Shaping a nanobody against an Rrf2 family regulator

The target is a transcriptional regulator of the Rrf2 family from Bacteroidota, and the sequence used here may represent just one domain of the protein.

Target sequence: MAKFFNVSEAASIGIHSMVLIAKSEGILNVTKISEIMGFSRHHVAKVMQKLSKAGVVIGTRGPAGGFVLAMKPIDITLLLIYESIEGKIIDRDCPFDYPVCPFNKCLLDNMANDINKTFKDYMMSRTLDYYLKNGY

The site is largely helical, with neighbouring strand and loop residues. The binder is a nanobody of 120 residues, numbered sequentially along the chain rather than by an antibody scheme.

Starting nanobody: QVQLQESGGGLVQPGGSLRLSCAASGSDFIALDAGWYRQTPGNQRELVATIEDDGSADYADSLKGRFTISRENAENTVYLQMNSLKPEDTAIYYCKYEIFDENDVFEDYWGQGTQVTVSS

Modelled complex:
């Protein structure tokens, strides 16, 4: 697998769940998110665990428990959500998992790092506040 | 309510091996990350190894190569294989599970501890 960013099921769950939580007037728990999105409760629980450990959400206890935002919507970027789940996006000398390169110039030039920058810039430009205010 | 059951401890000679196990049981829970910790009298509990639900493991630097953590998700069981045991490994070993219960709350659950004694 390439060594730049990863658009995974986990990242999808995190981004969509956070927007759902931000928009919801009621409390959303793992079971409700799982039903809405159609992913397993285990996978949703793992993603919500990572977001909770990163301080982006807070779990509340009890039969009416669920998740609330731990930060203001304006302070939660899609990049924060993504990196809380997948780890920081790091530029690399080579995007492939190959121990030795026979060439003196990368065959892909700086393409992988340029793609990373484009992705980071977009994800930084979108907060949960944006989605609350723009008809989503 | 989730309960943890540890086993596999005991007395062993230096250079010997032990395999600890810790099974989580109960109703309607999701077991996520697990780990093993150890504690000697008068000291704080120290990390030995952790393992994520996908099998990704991490170890305390001083224990790399001698201890192996593994898990069986179908049985909600985590194992610690301890090889080349030394007297300084003598401690109470505790398992920990991070459990997501039916109320969507993450809680750390700890075993009762199992004694490992390495003596000549």
């Amino acid at each position: 697998m390439a060594k730049f960013f990863n658009v995974s099921e986990a990242a999808s769950i995190g981004i969509h769940s956070m927007v759902l939580i931000a928009k919801s007037e009621g409390i959303l728990n793992v079971t409700k998110i799982s039903e809405i999105m159609g992913f397993s409760r285990h996978h949703v629980a793992k993603v919500m665990q990572k977001l909770s450990k990163a301080g982006v959400v807070i779990g509340t206890r009890g039969p009416a428990g669920g998740f609330v935002l731990a930060m203001k919507p304006i302070d939660i970027t899609l990049l924060l959500i993504y990196e809380s789940i997948e780890g920081k996006i790091i530029d690399r000398d080579c995007p492939f998992d190959y121990p030795v390169c026979p060439f003196n110039k990368c065959l892909l030039d700086n393409m992988a790092n340029d793609i990373n920058k484009t992705f980071k810039d977009y994800m930084m430009s979108r907060t949960l506040d944006y989605y609350l205010k723009n008809g989503y | 309510q989730v309960q943890l059951q540890e086993s596999g401890g005991g007395l062993v000679q230096p250079g010997g091996s032990l395999r600890l196990s810790c099974a989580a049981s109960g109703s309607d829970f999701i077991a996520l990350d697990a780990g093993w910790y150890r504690q000697t009298p008068g000291n704080q509990r120290e990390l030995v190894a952790t393992i994520e639900d996908d099998g990704s493991a991490d170890y305390a630097d001083s224990l790399k190569g001698r201890f192996t953590i593994s898990r069986e998700n179908a049985e909600n069981t985590v194992y610690l294989q301890m090889n080349s045991l030394k007297p300084e490994d003598t401690a109470i070993y505790y398992c920990k599970y991070e459990i997501f219960d039916e109320n969507d709350v993450f809680e750390d659950y700890w075993g009762q501890g199992t004694q490992v004694t390495v003596s000549s």

On the target, one helical stretch presents Arg41, His42, Ala45, Lys46, Gln49, Ser52 and Lys53, with Asn29, Val30, Arg61 and Phe67 nearby. The nanobody meets this surface with all three of its binding loops, CDR1, CDR2 and CDR3. However plausible they look, the structures and binding effects that follow are computed, not measured. Each round starts from the best design so far and is compared with it.

Round 1 makes two changes in CDR1, D28N and D33R. There is reason to expect that they make binding to the target weaker. The binder's Asp28 had formed a salt bridge with target Arg41, and its Asp33 with target Lys46 and Lys53. Asparagine removes one negative charge and arginine reverses the other, which probably suits this basic surface poorly. The variant has no reliable modelled pose, the two effects cannot be separated, and both changes are dropped.

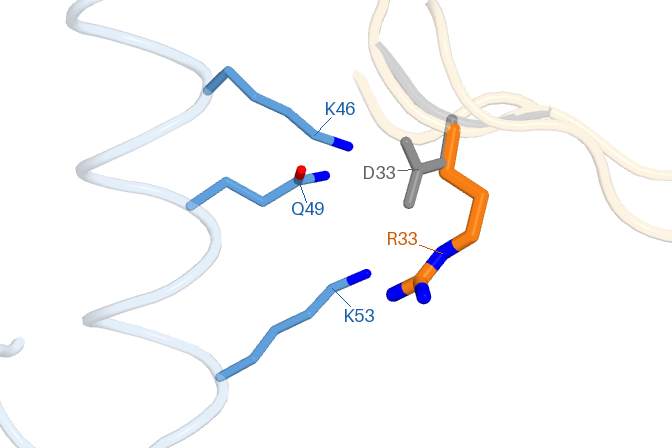
D33R near target Lys46, Gln49 and Lys53, with the variant laid onto the earlier design's pose, the old side chain in gray, the new one in orange and target residues in blue. In every panel, a dashed line is a polar contact in that particular model; the discussion ignores those that don't recur across predictions.

Round 2 introduces L32I in CDR1 and F100I in CDR3. What they produce, in the prediction, is weaker binding. The binder's Leu32 had rested against target Lys46 and Gln49, and its Phe100 against target Val30, Ala45 and Phe67. Isoleucine keeps both positions nonpolar but branches close to the backbone, so shape may be the difficulty. Again no convincing pose emerges, and neither change is kept.

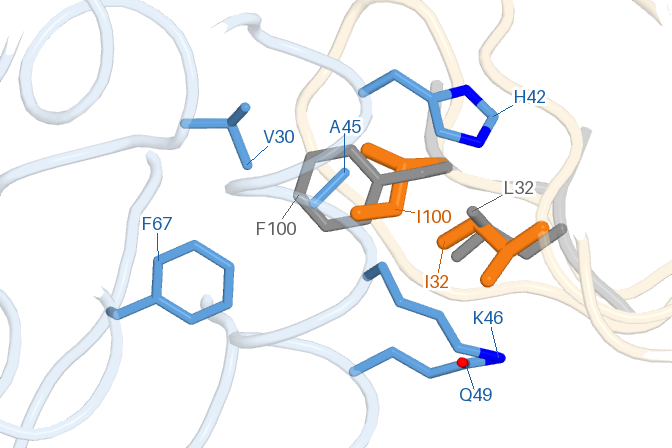
L32I and F100I, with target Val30, His42, Ala45, Lys46, Gln49 and Phe67.

Round 3 tries N103F in CDR3. With it, the binder is predicted to grip the target about the same. Asparagine had lain against target Gly62, which the phenylalanine only grazes. The ring apparently finds little to bury itself against, and Asn103 stays in the binder.

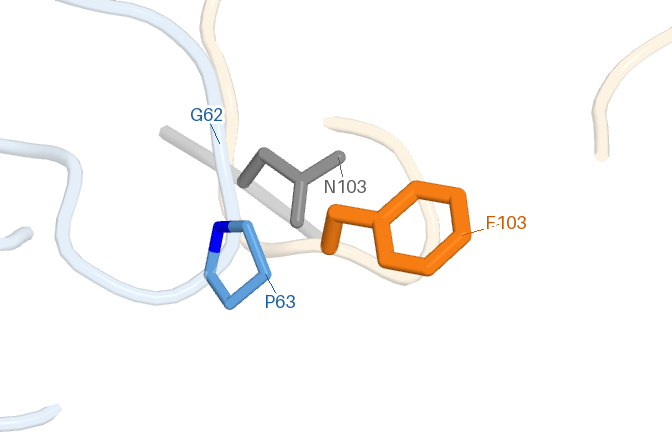
N103F beside target Gly62 and Pro63.

Round 4 shortens a CDR2 side chain with E52D. Binding is expected to become weaker. The binder's Glu52 had formed a salt bridge with target Lys46, whereas aspartate, one carbon shorter, makes no lasting contact. Binder Asp54 takes up a bridge to that lysine, but binder Asp33 loses its own. Keeping the charge seems insufficient without the reach, and the change is discarded.

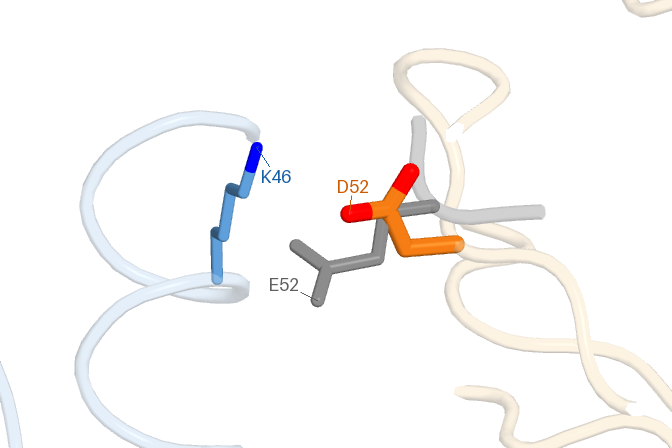
E52D and target Lys46.

Round 5 pairs D104E with V105L in CDR3. The predicted result is tighter binding. Like the aspartate before it, binder Glu104 lies against target Asn29 and Val30 and hydrogen-bonds to the Val30 backbone, but it adds hydrogen bonds to target Thr31, including its backbone. Binder Leu105 rests on target Arg61 as the valine did. Elsewhere, binder Phe106 replaces Phe100 against target Phe67, and some other packing is lost. The glutamate's longer reach is a plausible explanation, although it is not tested alone. Both changes enter the best design so far.

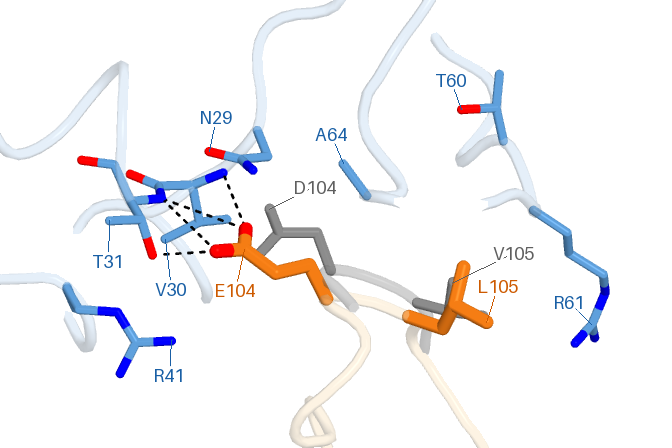
D104E and V105L, with target residues including Asn29, Val30, Thr31, Arg41 and Arg61.

Round 6 combines N103L and L105W. With these, the modelled grip on the target is about the same. The binder's Asn103 had only brushed target Gly65, while leucine there packs against target Arg61 and forms a backbone hydrogen bond with target Gly62. Binder Trp105 adds target Gly59 to the existing Arg61 contact, and binder Asp101 gains a salt bridge to that arginine. The contacts do not explain why there is no net gain, and the pair is set aside.

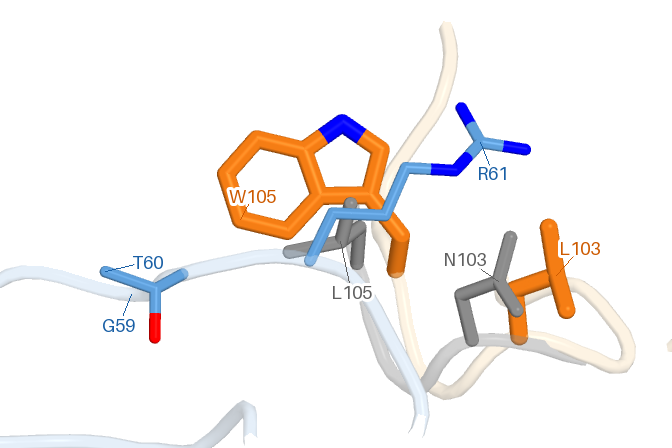
N103L and L105W, with target Gly59, Thr60 and Arg61.

Round 7 reverses a charge in CDR3 with E98K. There is reason to expect that it makes binding much weaker. The binder's Glu98 had hydrogen-bonded to target Gln49 and formed a salt bridge with target Lys53, but the lysine scarcely reaches Gln49. Binder Asp33 and Glu52 also lose their bridges to target Lys46, though Asp33 gains a hydrogen bond to Gln49. A positive charge among the target's lysines probably unsettles the surrounding network. The glutamate is retained.

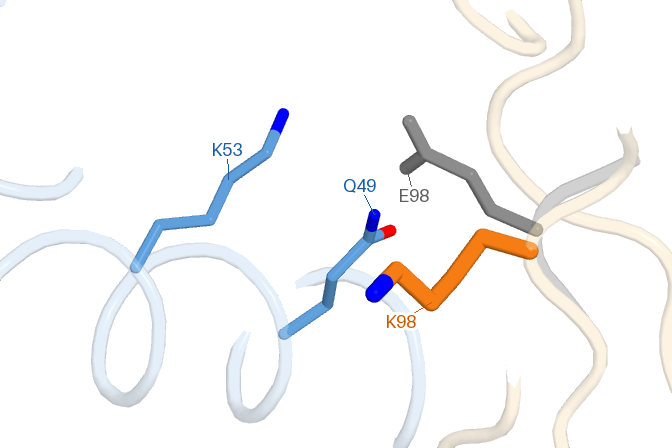
E98K, with target Gln49 and Lys53.

Round 8 makes L32Q and F106H. What they produce in the model is far weaker binding, with no dependable pose. The binder's Leu32 had packed against target Lys46 and Gln49, and its Phe106 against target Ala45, Met48, Gln49 and Phe67. Both replacements are more polar, and burying polar atoms without partners is costly. That may account for the loss, though either change could be responsible. Both are dropped.

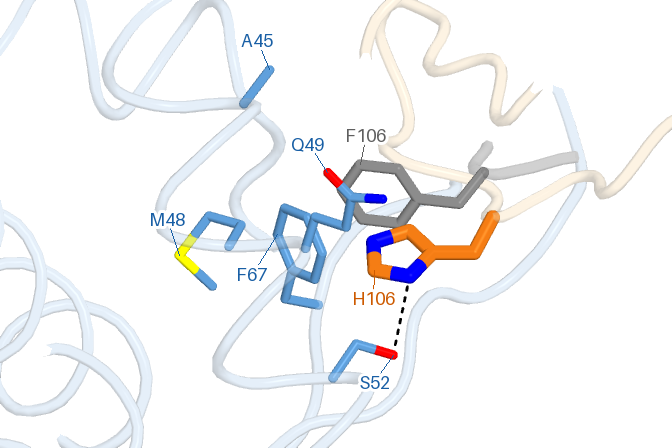
F106H, with target Ala45, Met48, Gln49, Ser52 and Phe67.

Round 9 joins D53G in CDR2 with F106W in CDR3. The resulting binder is predicted to grip the target far worse. Its Asp53 had hydrogen-bonded to target His42 and formed a salt bridge with target Lys46, and glycine offers no side chain for either. Binder Leu32 and Glu52 lose Lys46 as well. The tryptophan stays on much the same target patch, trading Ala45 for Ser52. The contacts point to the loss around Lys46, but the larger ring could also contribute. Neither change is carried forward.

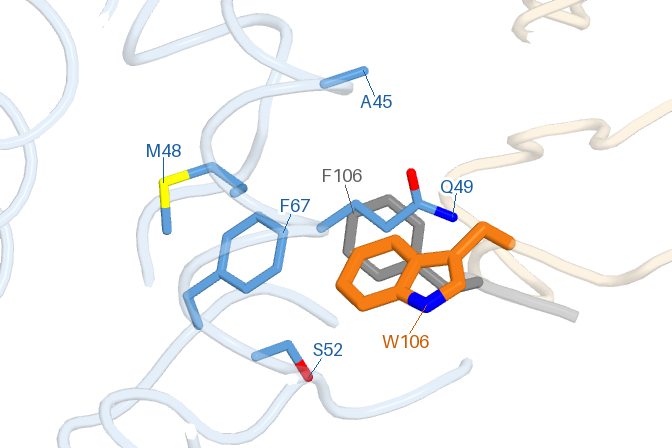
F106W, with target Ala45, Met48, Gln49, Ser52 and Phe67.

Round 10 tests L32P alone. Binding is expected to be much weaker, and no trustworthy pose is found. Proline cannot reach as leucine did toward target Lys46 and Gln49, and it constrains the CDR1 backbone. Every variant replacing the binder's Leu32 has lost its pose, which suggests a need for leucine's shape and nonpolar character, although only this round isolates the position. Leucine stays.

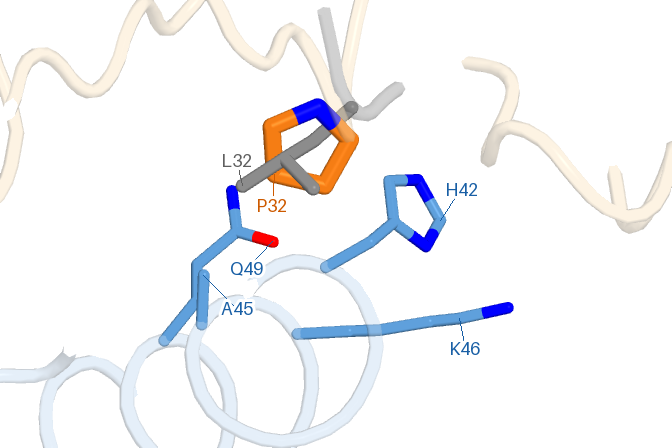
L32P, with target His42, Ala45, Lys46 and Gln49.

Round 11 removes a CDR3 side chain with E107G. What it produces, by prediction, is tighter binding. The binder's Glu107 had formed a salt bridge with target Arg61, and glycine makes no steady contact. The packing shifts: binder Ile30 and Leu32 gain target Ala45, and binder Phe100 regains target Phe67, while binder Leu105 leaves target Arg61 and binder Phe106 leaves target Met48 and Phe67. Glycine's flexibility may let the loop settle more comfortably, but the contacts alone do not explain the gain. The variant becomes the best design so far.

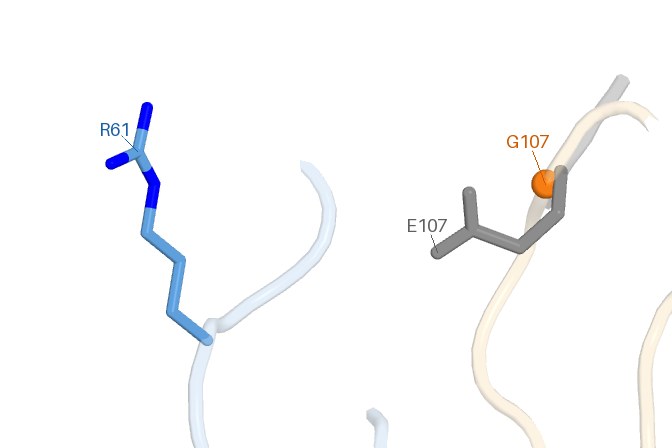
E107G and target Arg61.

Round 12 brings together D53E and F100L. With them, the binder is predicted to grip the target better. Its Glu53 keeps the salt bridge to target Lys46 and packs against target His42 instead of hydrogen-bonding to it. Its Leu100 touches target Val30 but gives up the phenylalanine's contacts with target Ala45 and Phe67. Binder Leu105 now rests on target Gly59 and Arg61, and binder Phe106 on target Met48. Meanwhile, binder Leu32 loses target Ala45 and Lys46, and binder Glu52 loses its bridge to that lysine. The smaller leucine may leave its neighbours room to repack, or the longer acid may fit better. Both changes are kept, and neither can take the credit alone.

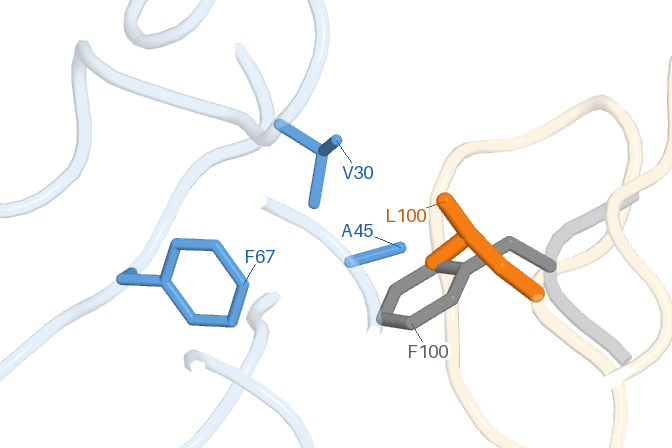
F100L, with target Val30, Ala45 and Phe67.

Round 13 makes S56T in CDR2. There is reason to expect that it leaves binding neither stronger nor weaker. Neither serine nor threonine holds a contact with the target, so the added methyl group presumably has nothing to act on. The serine remains.

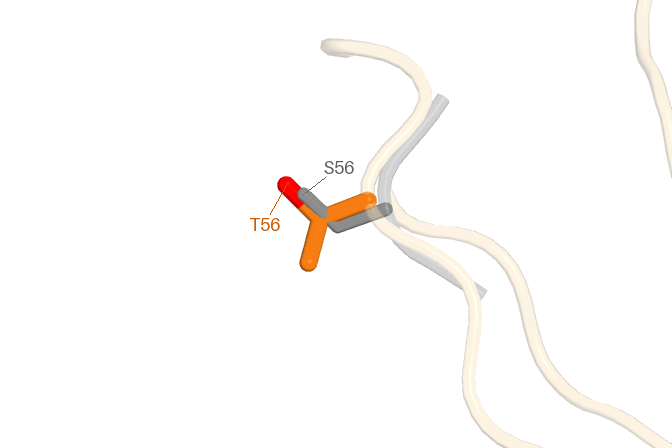
S56T, with no target residue close enough to be drawn.

Round 14 introduces E104Y and L105I. The computed result is weaker binding. By now the binder's Glu104 has a salt bridge to target Arg41 as well as its hydrogen bonds to target Val30 and Thr31. Tyrosine gives these up, hydrogen-bonding to target Asn29 and lying against target Gly65 and Gly66. Binder Ile105 keeps target Gly59 and Arg61 but loses the leucine's contact with target Thr60, and binder Asp33 loses target Lys53. Removing the well-placed carboxylate is the likelier cause, though it is not isolated. The pair is discarded.

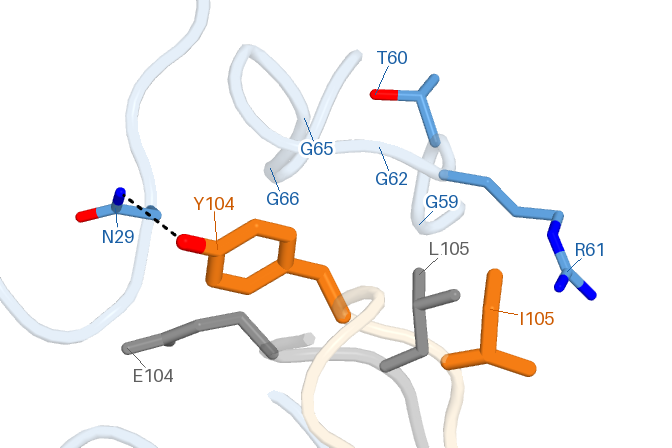
E104Y and L105I, with target residues including Asn29, Gly59, Arg61, Gly65 and Gly66.

Round 15 tries A31N in CDR1. With it, the binder is expected to grip the target worse. Alanine and asparagine alike only graze target His42, and binder Leu32 actually regains target Ala45 and Lys46. The contacts leave this loss unexplained, and the alanine is kept.

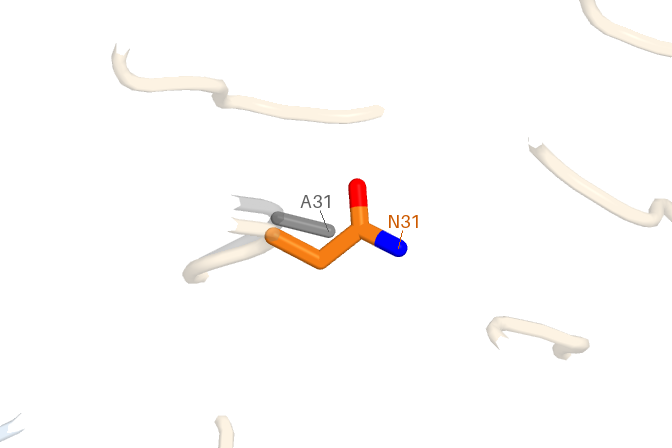
A31N, with no target residue near enough to be shown.

The best design overall is the one from round 12, carrying D53E, F100L, D104E, V105L and E107G. It is predicted to bind far better than the starting nanobody, with moderate confidence in the modelled interface.

Final nanobody: QVQLQESGGGLVQPGGSLRLSCAASGSDFIALDAGWYRQTPGNQRELVATIEEDGSADYADSLKGRFTISRENAENTVYLQMNSLKPEDTAIYYCKYEILDENELFGDYWGQGTQVTVSS

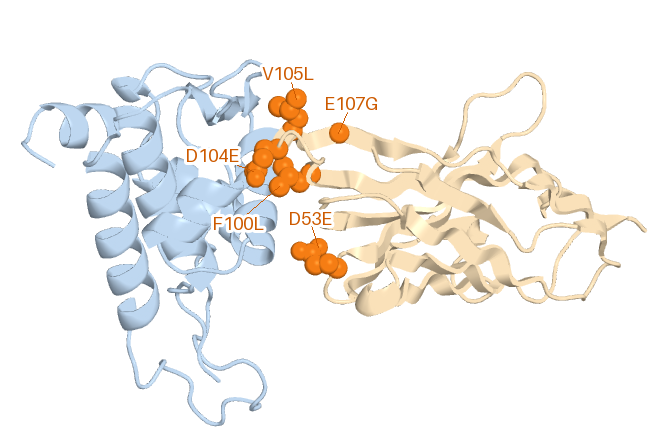
The whole final complex, with the target in pale blue, the binder in pale orange and the side chains that differ from the start as orange spheres.

Against this target, the predictions favor acidic side chains facing the basic helix. Binder Asp28 meets target Arg41, binder Asp33 and Glu53 meet target Lys46, and binder Asp33 and Glu98 meet target Lys53. Length matters along with charge: glutamate fares better than aspartate at binder position 52, and the favored glutamate at position 104 reaches target Val30, Thr31 and Arg41. Not every salt bridge is worth keeping, since glycine is preferred at binder position 107 despite losing the bridge to target Arg61.

Among these charges, the predictions favor nonpolar packing. Binder Ile30 lies against target Arg41, His42 and Ala45, Leu32 against target Gln49, Leu100 against target Val30, and Leu105 against target Gly59 to Arg61. Binder Phe106 covers the target patch around Met48 and Phe67. The changes to avoid are a positive charge facing the target's lysines, proline at binder position 32 and asparagine at 31. On the less certain evidence of paired changes, it is also best to keep the acids at binder positions 53 and 104, Leu32 and Phe106. Extra bulk at binder positions 56 and 103 brings no predicted benefit.